Substitutions in a minibinder against a peptidase G2 domain

The target is a Peptidase G2 IMC autoproteolytic cleavage domain-containing protein from Bacillota.

Target sequence: MDGKTIDCGYFVTLDGEKICKADESDDYVLGITSATPAVIANSGDLNWKDKYVTDEWGRVLYQDVLVPAVTSKDGRAILPERTESQPVLNPVWDHTREFIPRCKRPEWVAVGLLGKILVRDDGTCQVNRYCRPNKEGIATASRYGYRVMKRIGENQVLVFFDHMRLGHLKNR

Starting binder: RRLDVDIDLEEKKGPDGRKYYYVSIEIEYEDGSDDDKLKTLEFEGVGYRNEDVDDDDFSIHVMFPVKN

A model of the two together, with the target as the first chain:
């Protein structure tokens, strides 16, 4: 467990704008919690456009910054104090706090919404068959749901997740 | 209750030469308070390809907060 309030490999649903574990009684499944995203959004750690201040044309603003001299351990000057042109950092961009992105916070988890996603199972899932969440929010064999692509281990499978398949199959 | 998810990706090359994706995701959902009322969550942002994941195992993820 990586300190998240929902560990990876569980089905989840929406409760307002937040998530909780899904089970067989839920009307819909949002996705599967994951530790291995191929592409992730809303993480906060890759937003180049928000890191620097821009003008009204979208150009990054630059300012001159006084950079301190670099000296050796014995006090000899290696580089003098100098002025460098550097981009203006957004005032709300905190390197120490912004370097702990949402993916590192225990209350924020990555949810796979589409594609091949690892999920925990109760051992009943079979390749090329379907699964859905059980009471514990893990995959169990079902006549409908998400296609099981591959068994990884005793209690872990790879599924193909999308939202169109669930809507077509729920009447079975 | 209804849930609809629309995902758009555009592959880009960043100023550091790394590949990234401009990601736009819209989620329409019923929250259980009124069956005829849809709410919308919208996410836009930049993501990068996780090189630890095989090219054939593509997936799209969004960060969500967990309900206490």
């Amino acid at each position: 467990m990586d300190g998240k309030t929902i560990d990876c490999g569980y089905f989840v649903t929406l409760d307002g704008e937040k998530i909780c574990k899904a089970d067989e009684s839920d009307d819909y499944v949002l996705g599967i919690t994951s530790a291995t995203p191929a592409v992730i959004a809303n993480s906060g750690d890759l937003n180049w456009k928000d890191k620097y201040v821009t003008d009204e044309w979208g150009r990054v603003l630059y300012q001159d910054v006084l950079v301190p001299a670099v000296t050796s351990k014995d006090g000899r000057a290696i580089l003098p104090e100098r002025t460098e042109s550097q981009p203006v950092l957004n005032p709300v961009w905190d390197h120490t706090r912004e370097f702990i992105p949402r993916c590192k916070r225990p209350e924020w988890v990555a949810v796979g919404l589409l594609g091949k996603i690892l999920v925990r199972d109760d051992g009943t899932c079979q390749v090329n068959r379907y699964c859905r969440p059980n009471k514990e929010g893990i995959a169990t064999a079902s006549r409908y749901g998400y296609r099981v692509m591959k068994r990884i281990g005793e209690n872990q499978v790879l599924v193909f997740f999308d939202h169109m398949r669930l809507g077509h199959l729920k009447n079975r | 209750r209804r849930l609809d998810v629309d995902i758009d990706l555009e592959e880009k090359k960043g100023p550091d030469g790394r590949k990234y994706y401009y990601v736009s995701i819209e989620i329409e959902y019923e929250d259980g308070s009124d069956d005829d009322k849809l709410k919308t969550l919208e996410f836009e942002g930049v993501g990068y390809r996780n090189e630890d994941v095989d090219d054939d195992d593509f997936s799209i993820h969004v960060m969500f907060p967990v309900k206490n």

All structures and changes in binding described here are predicted, not measured.

The first trial makes I27N, R49A and N50I together, and predicted binding is greatly diminished. No reliable complex emerges, so only the old contacts can guide us. Binder I27 and R49 only graze the target, but N50, in a loop, hydrogen-bonds to the backbone of target P37 and A38. Isoleucine has no polar side chain to offer there, while asparagine at 27 puts an amide beside the target's leucines. Either could be costly.

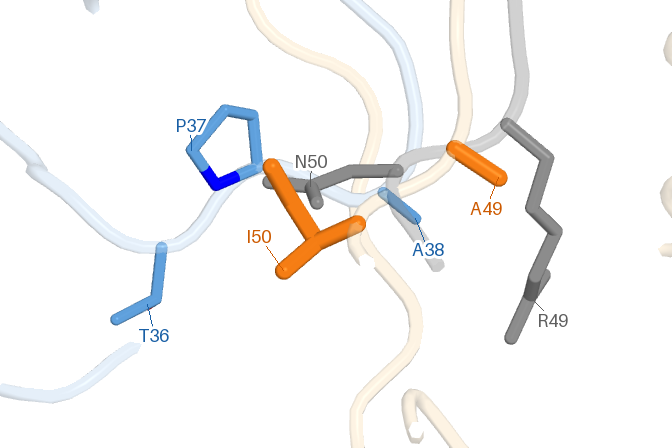
N50I and R49A near target T36, P37 and A38, with old side chains gray, new ones orange and target residues blue. These views use one predicted model apiece and draw its polar contacts as dashes; the description keeps to bonds found in a majority of the models.

In the modelled complex, the I60L, M63L, P65R variant binds about as favorably as the parent sequence, which is retained. Binder L60 keeps isoleucine's contacts. M63, on the fourth strand, lies across a broad target patch including I40, S43, W108 and V109, whereas leucine reaches only R102 and A110. R65 adds packing against target E107 but brings a positive charge near K18. Gains and losses may roughly cancel.

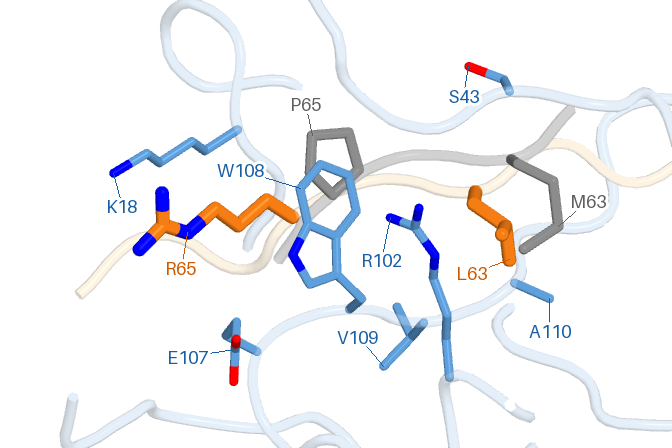
M63L and P65R near target K18, R102, E107 and W108, with the old binder overlaid on the new pose.

The next pair, V62F and F64L, is predicted to weaken the interaction. Both sit on the fourth strand and keep their backbone hydrogen bonds. The larger F62 adds contacts with target A41 and N42, while the smaller L64 holds I19 and V111 but lets go of L14 and L30. Crowding at 62 or thinner packing at 64 could be responsible, and this trial cannot separate them.

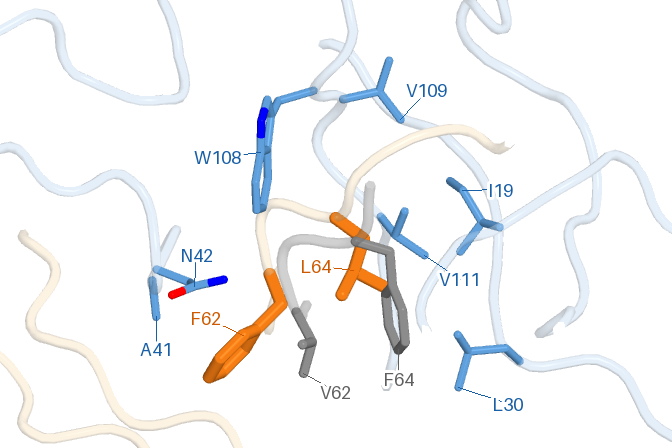
F64L and V62F among target I19, L30, A41, N42 and V111.

For Y20M, Y29L and I60T, the computed verdict is destabilizing for binding, with no trustworthy placement of the binder. In the parent sequence, Y20 has no lasting target contact, Y29 rests on target L14 and G16, and I60 lies against target V39. Losing the ring at 29 or adding a hydroxyl at 60 might spoil that packing.

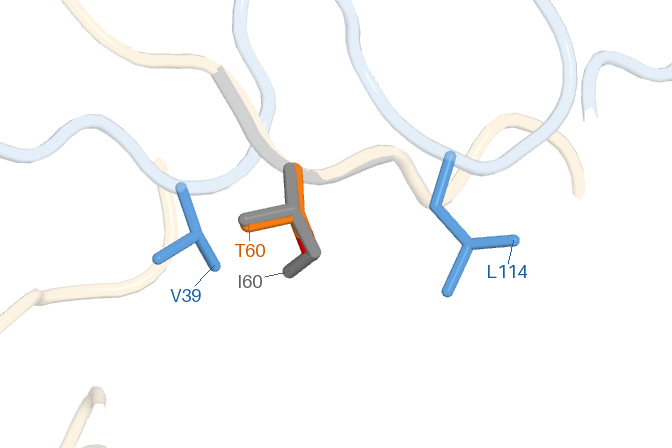
I60T beside target V39 and L114.

The binder with V46I and N50I is a far weaker predicted hit than the parent sequence, and its complex is again uncertain. Binder V46, on the third strand, touches target L46, and isoleucine adds just one carbon. Both variants carrying N50I fare very badly, which suggests that the asparagine's hold on the target backbone at P37 and A38 matters, although it is never changed alone.

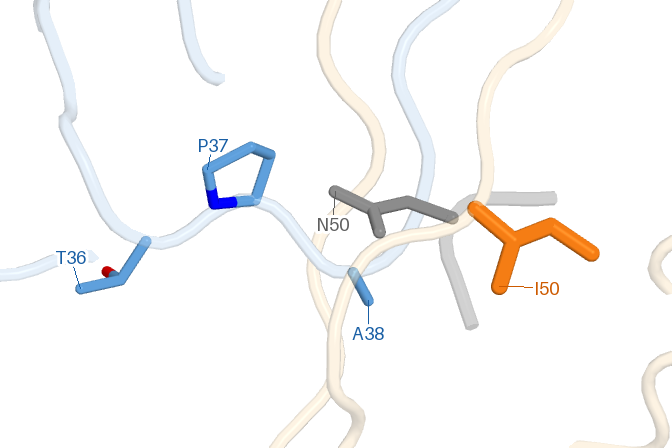
N50I beside target T36, P37 and A38.

With R1G and G32K, predicted binding is greatly enhanced, and this becomes the parent sequence. Glycine gives up the terminal arginine's packing on target D27 and Y28 and its salt bridge to D27. K32, in a loop position that had no stable contact, now pairs with target D26 and packs on D15, and neighboring binder D31 gains a hydrogen bond to the backbone of target G16. A positive charge may be better placed in this loop than at a mobile terminus, though the two substitutions share the credit.

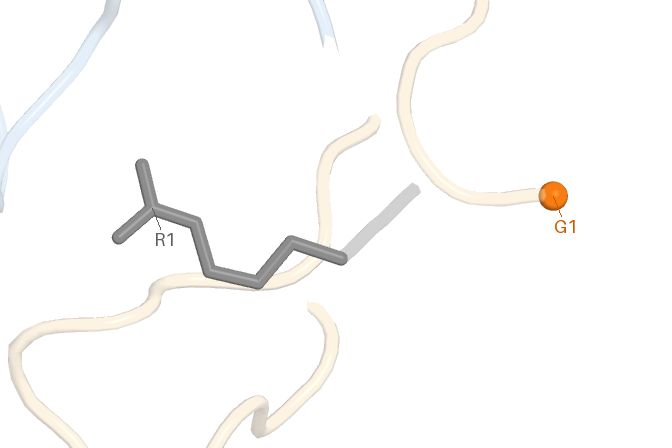
R1G, with the old binder overlaid on the new pose and no target residue near enough to draw.

Modelled with the target, the L3H, V46A variant binds less favorably than the parent sequence. Binder L3, on the first strand, packs on target Y28 and H163, and the more polar histidine keeps only Y28. Position 46 is marginal to the interface with either side chain, so the loss at 3 is the more visible explanation.

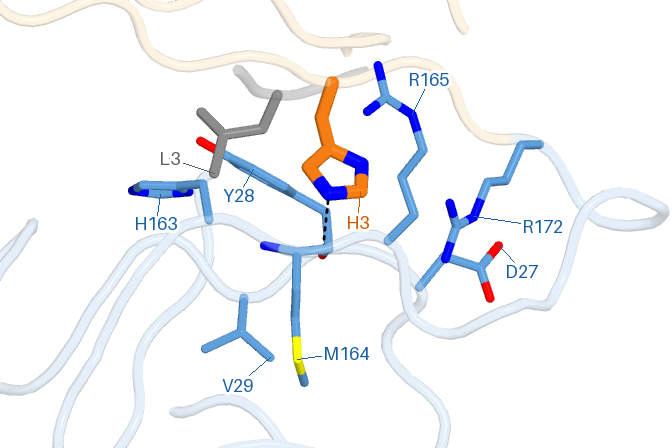
L3H near target D27, Y28 and H163.

Together, I25L and M63Q are predicted to leave the interaction much as it is, and they are not kept. Leucine at 25, on the second strand, takes over the contact with target L113. Glutamine at 63 holds target V109 and A110 but loses I40 and W108. As with leucine earlier, methionine's broad contact seems more dispensable than it looks.

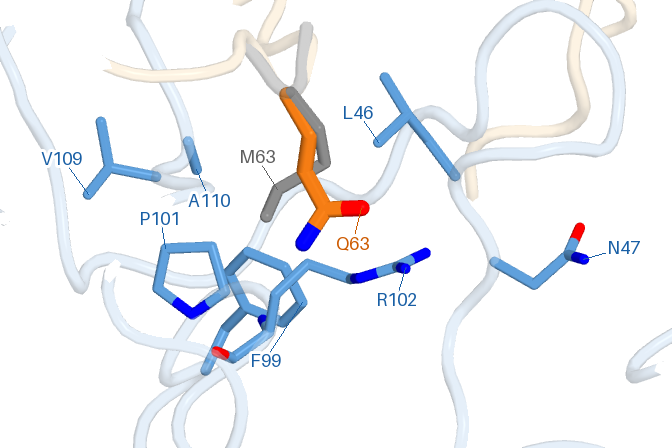
M63Q near target R102, V109 and A110, with the old binder overlaid on the new pose.

The combination of I25L, S33F and F43Y comes out as destabilizing for predicted binding. L25 again packs on target L113, and Y43 gains packing on target A41 and N42 and a hydrogen bond to the N42 backbone. In the loop, however, F33 loses serine's hydrogen bond to target G16, and binder K32 stops packing on target D15. A bulky ring may suit this acidic edge poorly.

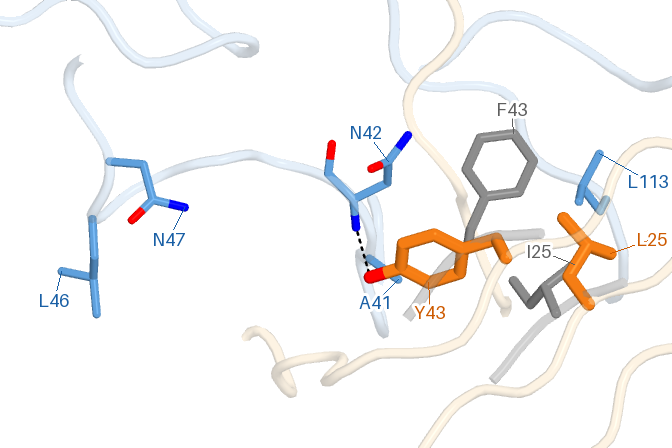
F43Y and I25L near target A41, N42 and L113.

A binder carrying S33V, F58W and F64N is a weaker predicted hit than the parent sequence. Valine also forfeits the hydrogen bond to target G16. Tryptophan loses both F58's packing on target V39 and its backbone bond to K116. N64 puts an amide against nonpolar target I19 and V111 and no longer reaches L14 or L30. Any of these could contribute.

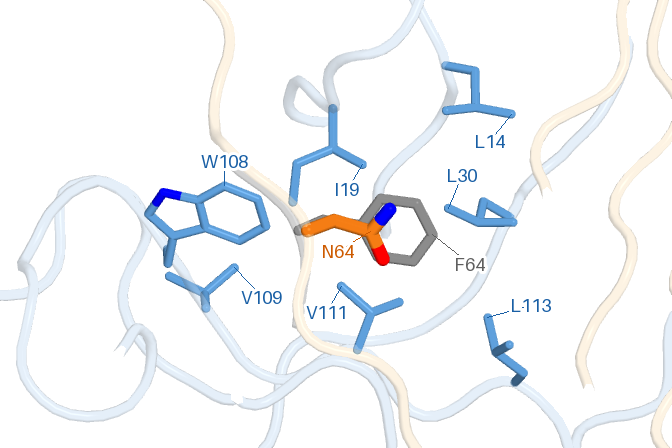
F64N among target L14, I19, L30 and V111.

The mutant with S59N, I60V and P65E shows enhanced predicted binding and becomes the parent sequence. All three lie on the fourth strand. Serine at 59 hydrogen-bonds to the backbone of target A38, and the longer asparagine reaches those of T36 and K116 as well. V60 sheds side-chain packing but keeps its backbone bonds to target L113 and L114. E65 forms a salt bridge with target K18, though it also sits near the like-charged E107. The new polar contacts plausibly outweigh these costs.

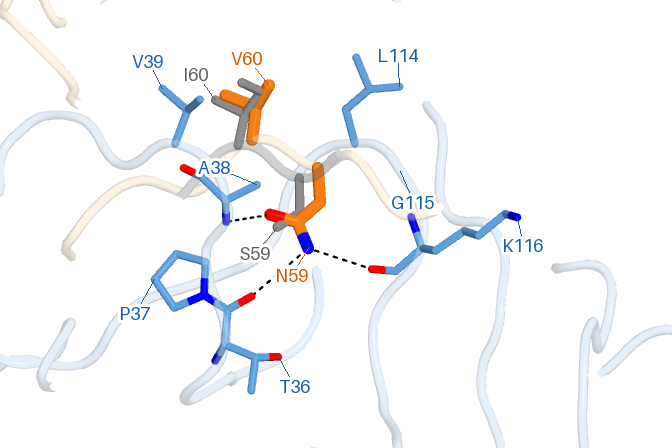
S59N and I60V near target T36, A38, V39, L114 and K116, with the old binder overlaid on the new pose.

In the computed complex, the E30L, Y48I, N68Q variant binds about as well as the parent sequence, which stays in place. Position 30 bonds to target Y28 through its backbone, so leucine serves equally. I48 loses tyrosine's packing and hydrogen bond with target K51, at little apparent cost, and terminal residue 68 is peripheral in either form.

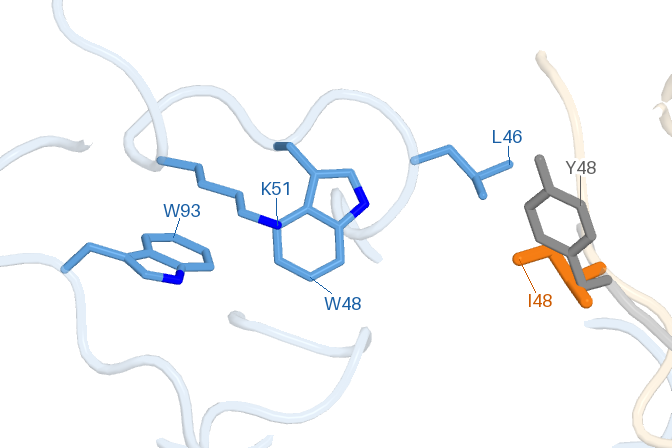
Y48I near target L46, W48 and K51.

Making R18Y, F58Y and M63F is expected to weaken the interaction. Binder position 18 stays clear of the target, and F63 preserves most of methionine's contacts. Y58, however, loses the packing on target A38 and V39 and the backbone bond to K116. This echoes the tryptophan variant and suggests that the site has little room beyond a plain phenyl ring.

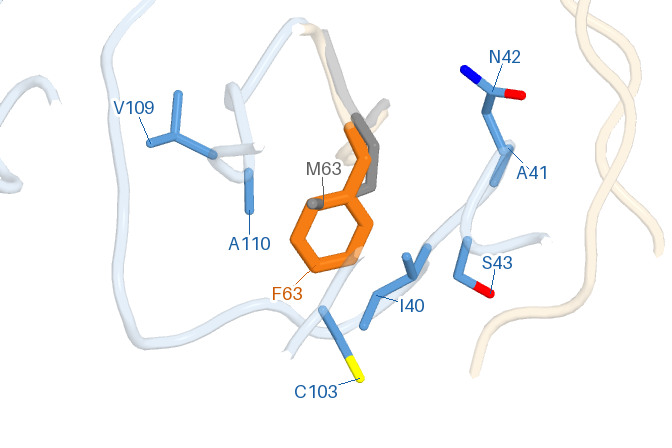
M63F among target I40, S43, C103, V109 and A110.

For G1R with H61W, the prediction is destabilizing for binding. The restored arginine touches target D27 and Y28 again, without its salt bridge. H61, in the fourth strand, hydrogen-bonds to target S34 and pairs its backbone with V39 and A41. Tryptophan loses all of these bonds, probably because its bulk displaces the strand, although undoing R1G may also count.

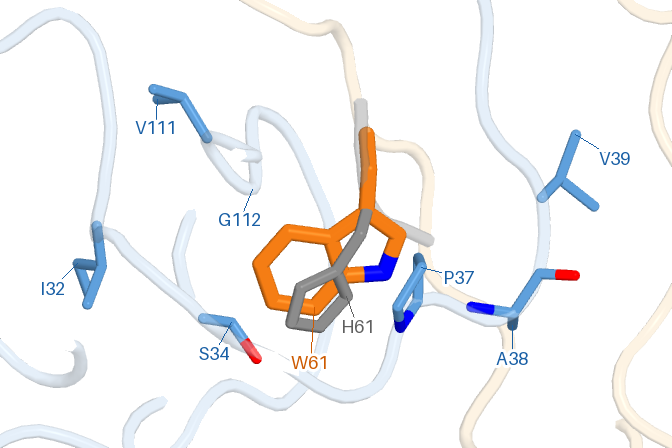
H61W among target S34, P37, V39, V111 and G112.

The binder with V23I, D56E and F64L is a stronger predicted hit and becomes the parent sequence. I23, on the second strand, extends from target A41 to V39, and E56 keeps the backbone bond to target K116. L64 again loses target L14 and L30, but binder I27 now packs on L30, perhaps compensating. Leucine at 64 can therefore be accommodated, which casts suspicion on V62F in the earlier pairing, though the surrounding sequence has changed.

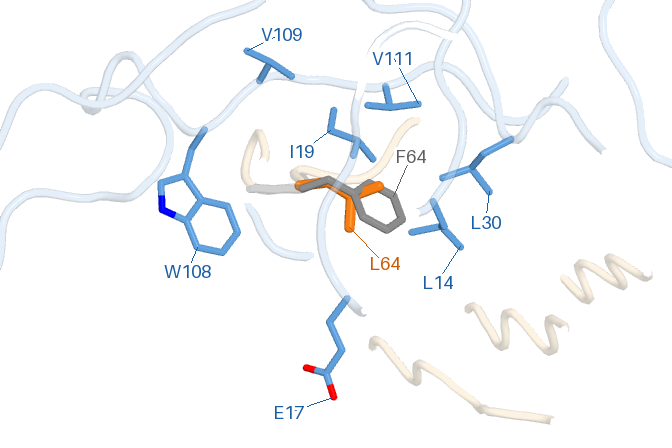
F64L among target L14, I19, L30 and V111.

With I23Y and D31N, predicted binding is preserved, and the parent sequence stands. Y23 trades packing on target V39 for a hydrogen bond to the N42 backbone. N31 removes a like-charge encounter with target D15 and keeps its bond to G16, but binder S33 loses its own bond to that glycine. These look like even exchanges.

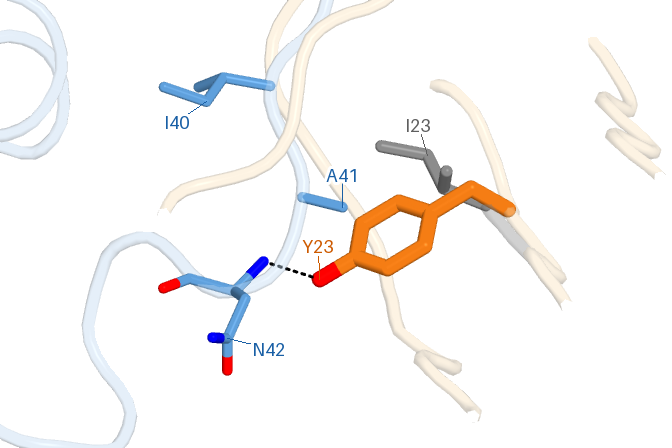
I23Y beside target I40, A41 and N42, with the old binder overlaid on the new pose.

The best design carries R1G, V23I, G32K, D56E, S59N, I60V, F64L and P65E. It is predicted to bind far better than the start, with a confidently modelled interface.

Final binder: GRLDVDIDLEEKKGPDGRKYYYISIEIEYEDKSDDDKLKTLEFEGVGYRNEDVDDEDFNVHVMLEVKN

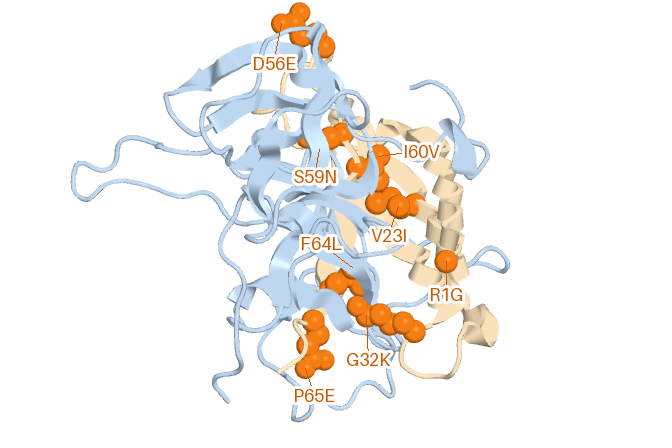
The whole final complex, with the target pale blue, the binder pale orange and side chains that differ from the start as orange spheres.

The predictions favor a binder whose fourth strand and flanking loops, positions 58 to 67, make backbone hydrogen bonds with the target around V39 to A41, V109 to K116 and I19. Along that stretch they favor phenylalanine at 58, asparagine at 59 to reach the target backbone, valine at 60 and 62, histidine at 61 for target S34, leucine or phenylalanine at 64, and glutamate at 65 facing target K18. Position 63 is more forgiving than its contacts suggest.

Around this strand, they favor asparagine at binder 50, lysine at 32 near target D26, serine at 33 by target G16, and aliphatic side chains at 3 and 25. They argue against larger rings at 58 and 61, a ring at 62, an amide at 64, and hydrophobic replacements at 33 and 50. Since every trial combines substitutions, each of these preferences remains an inference.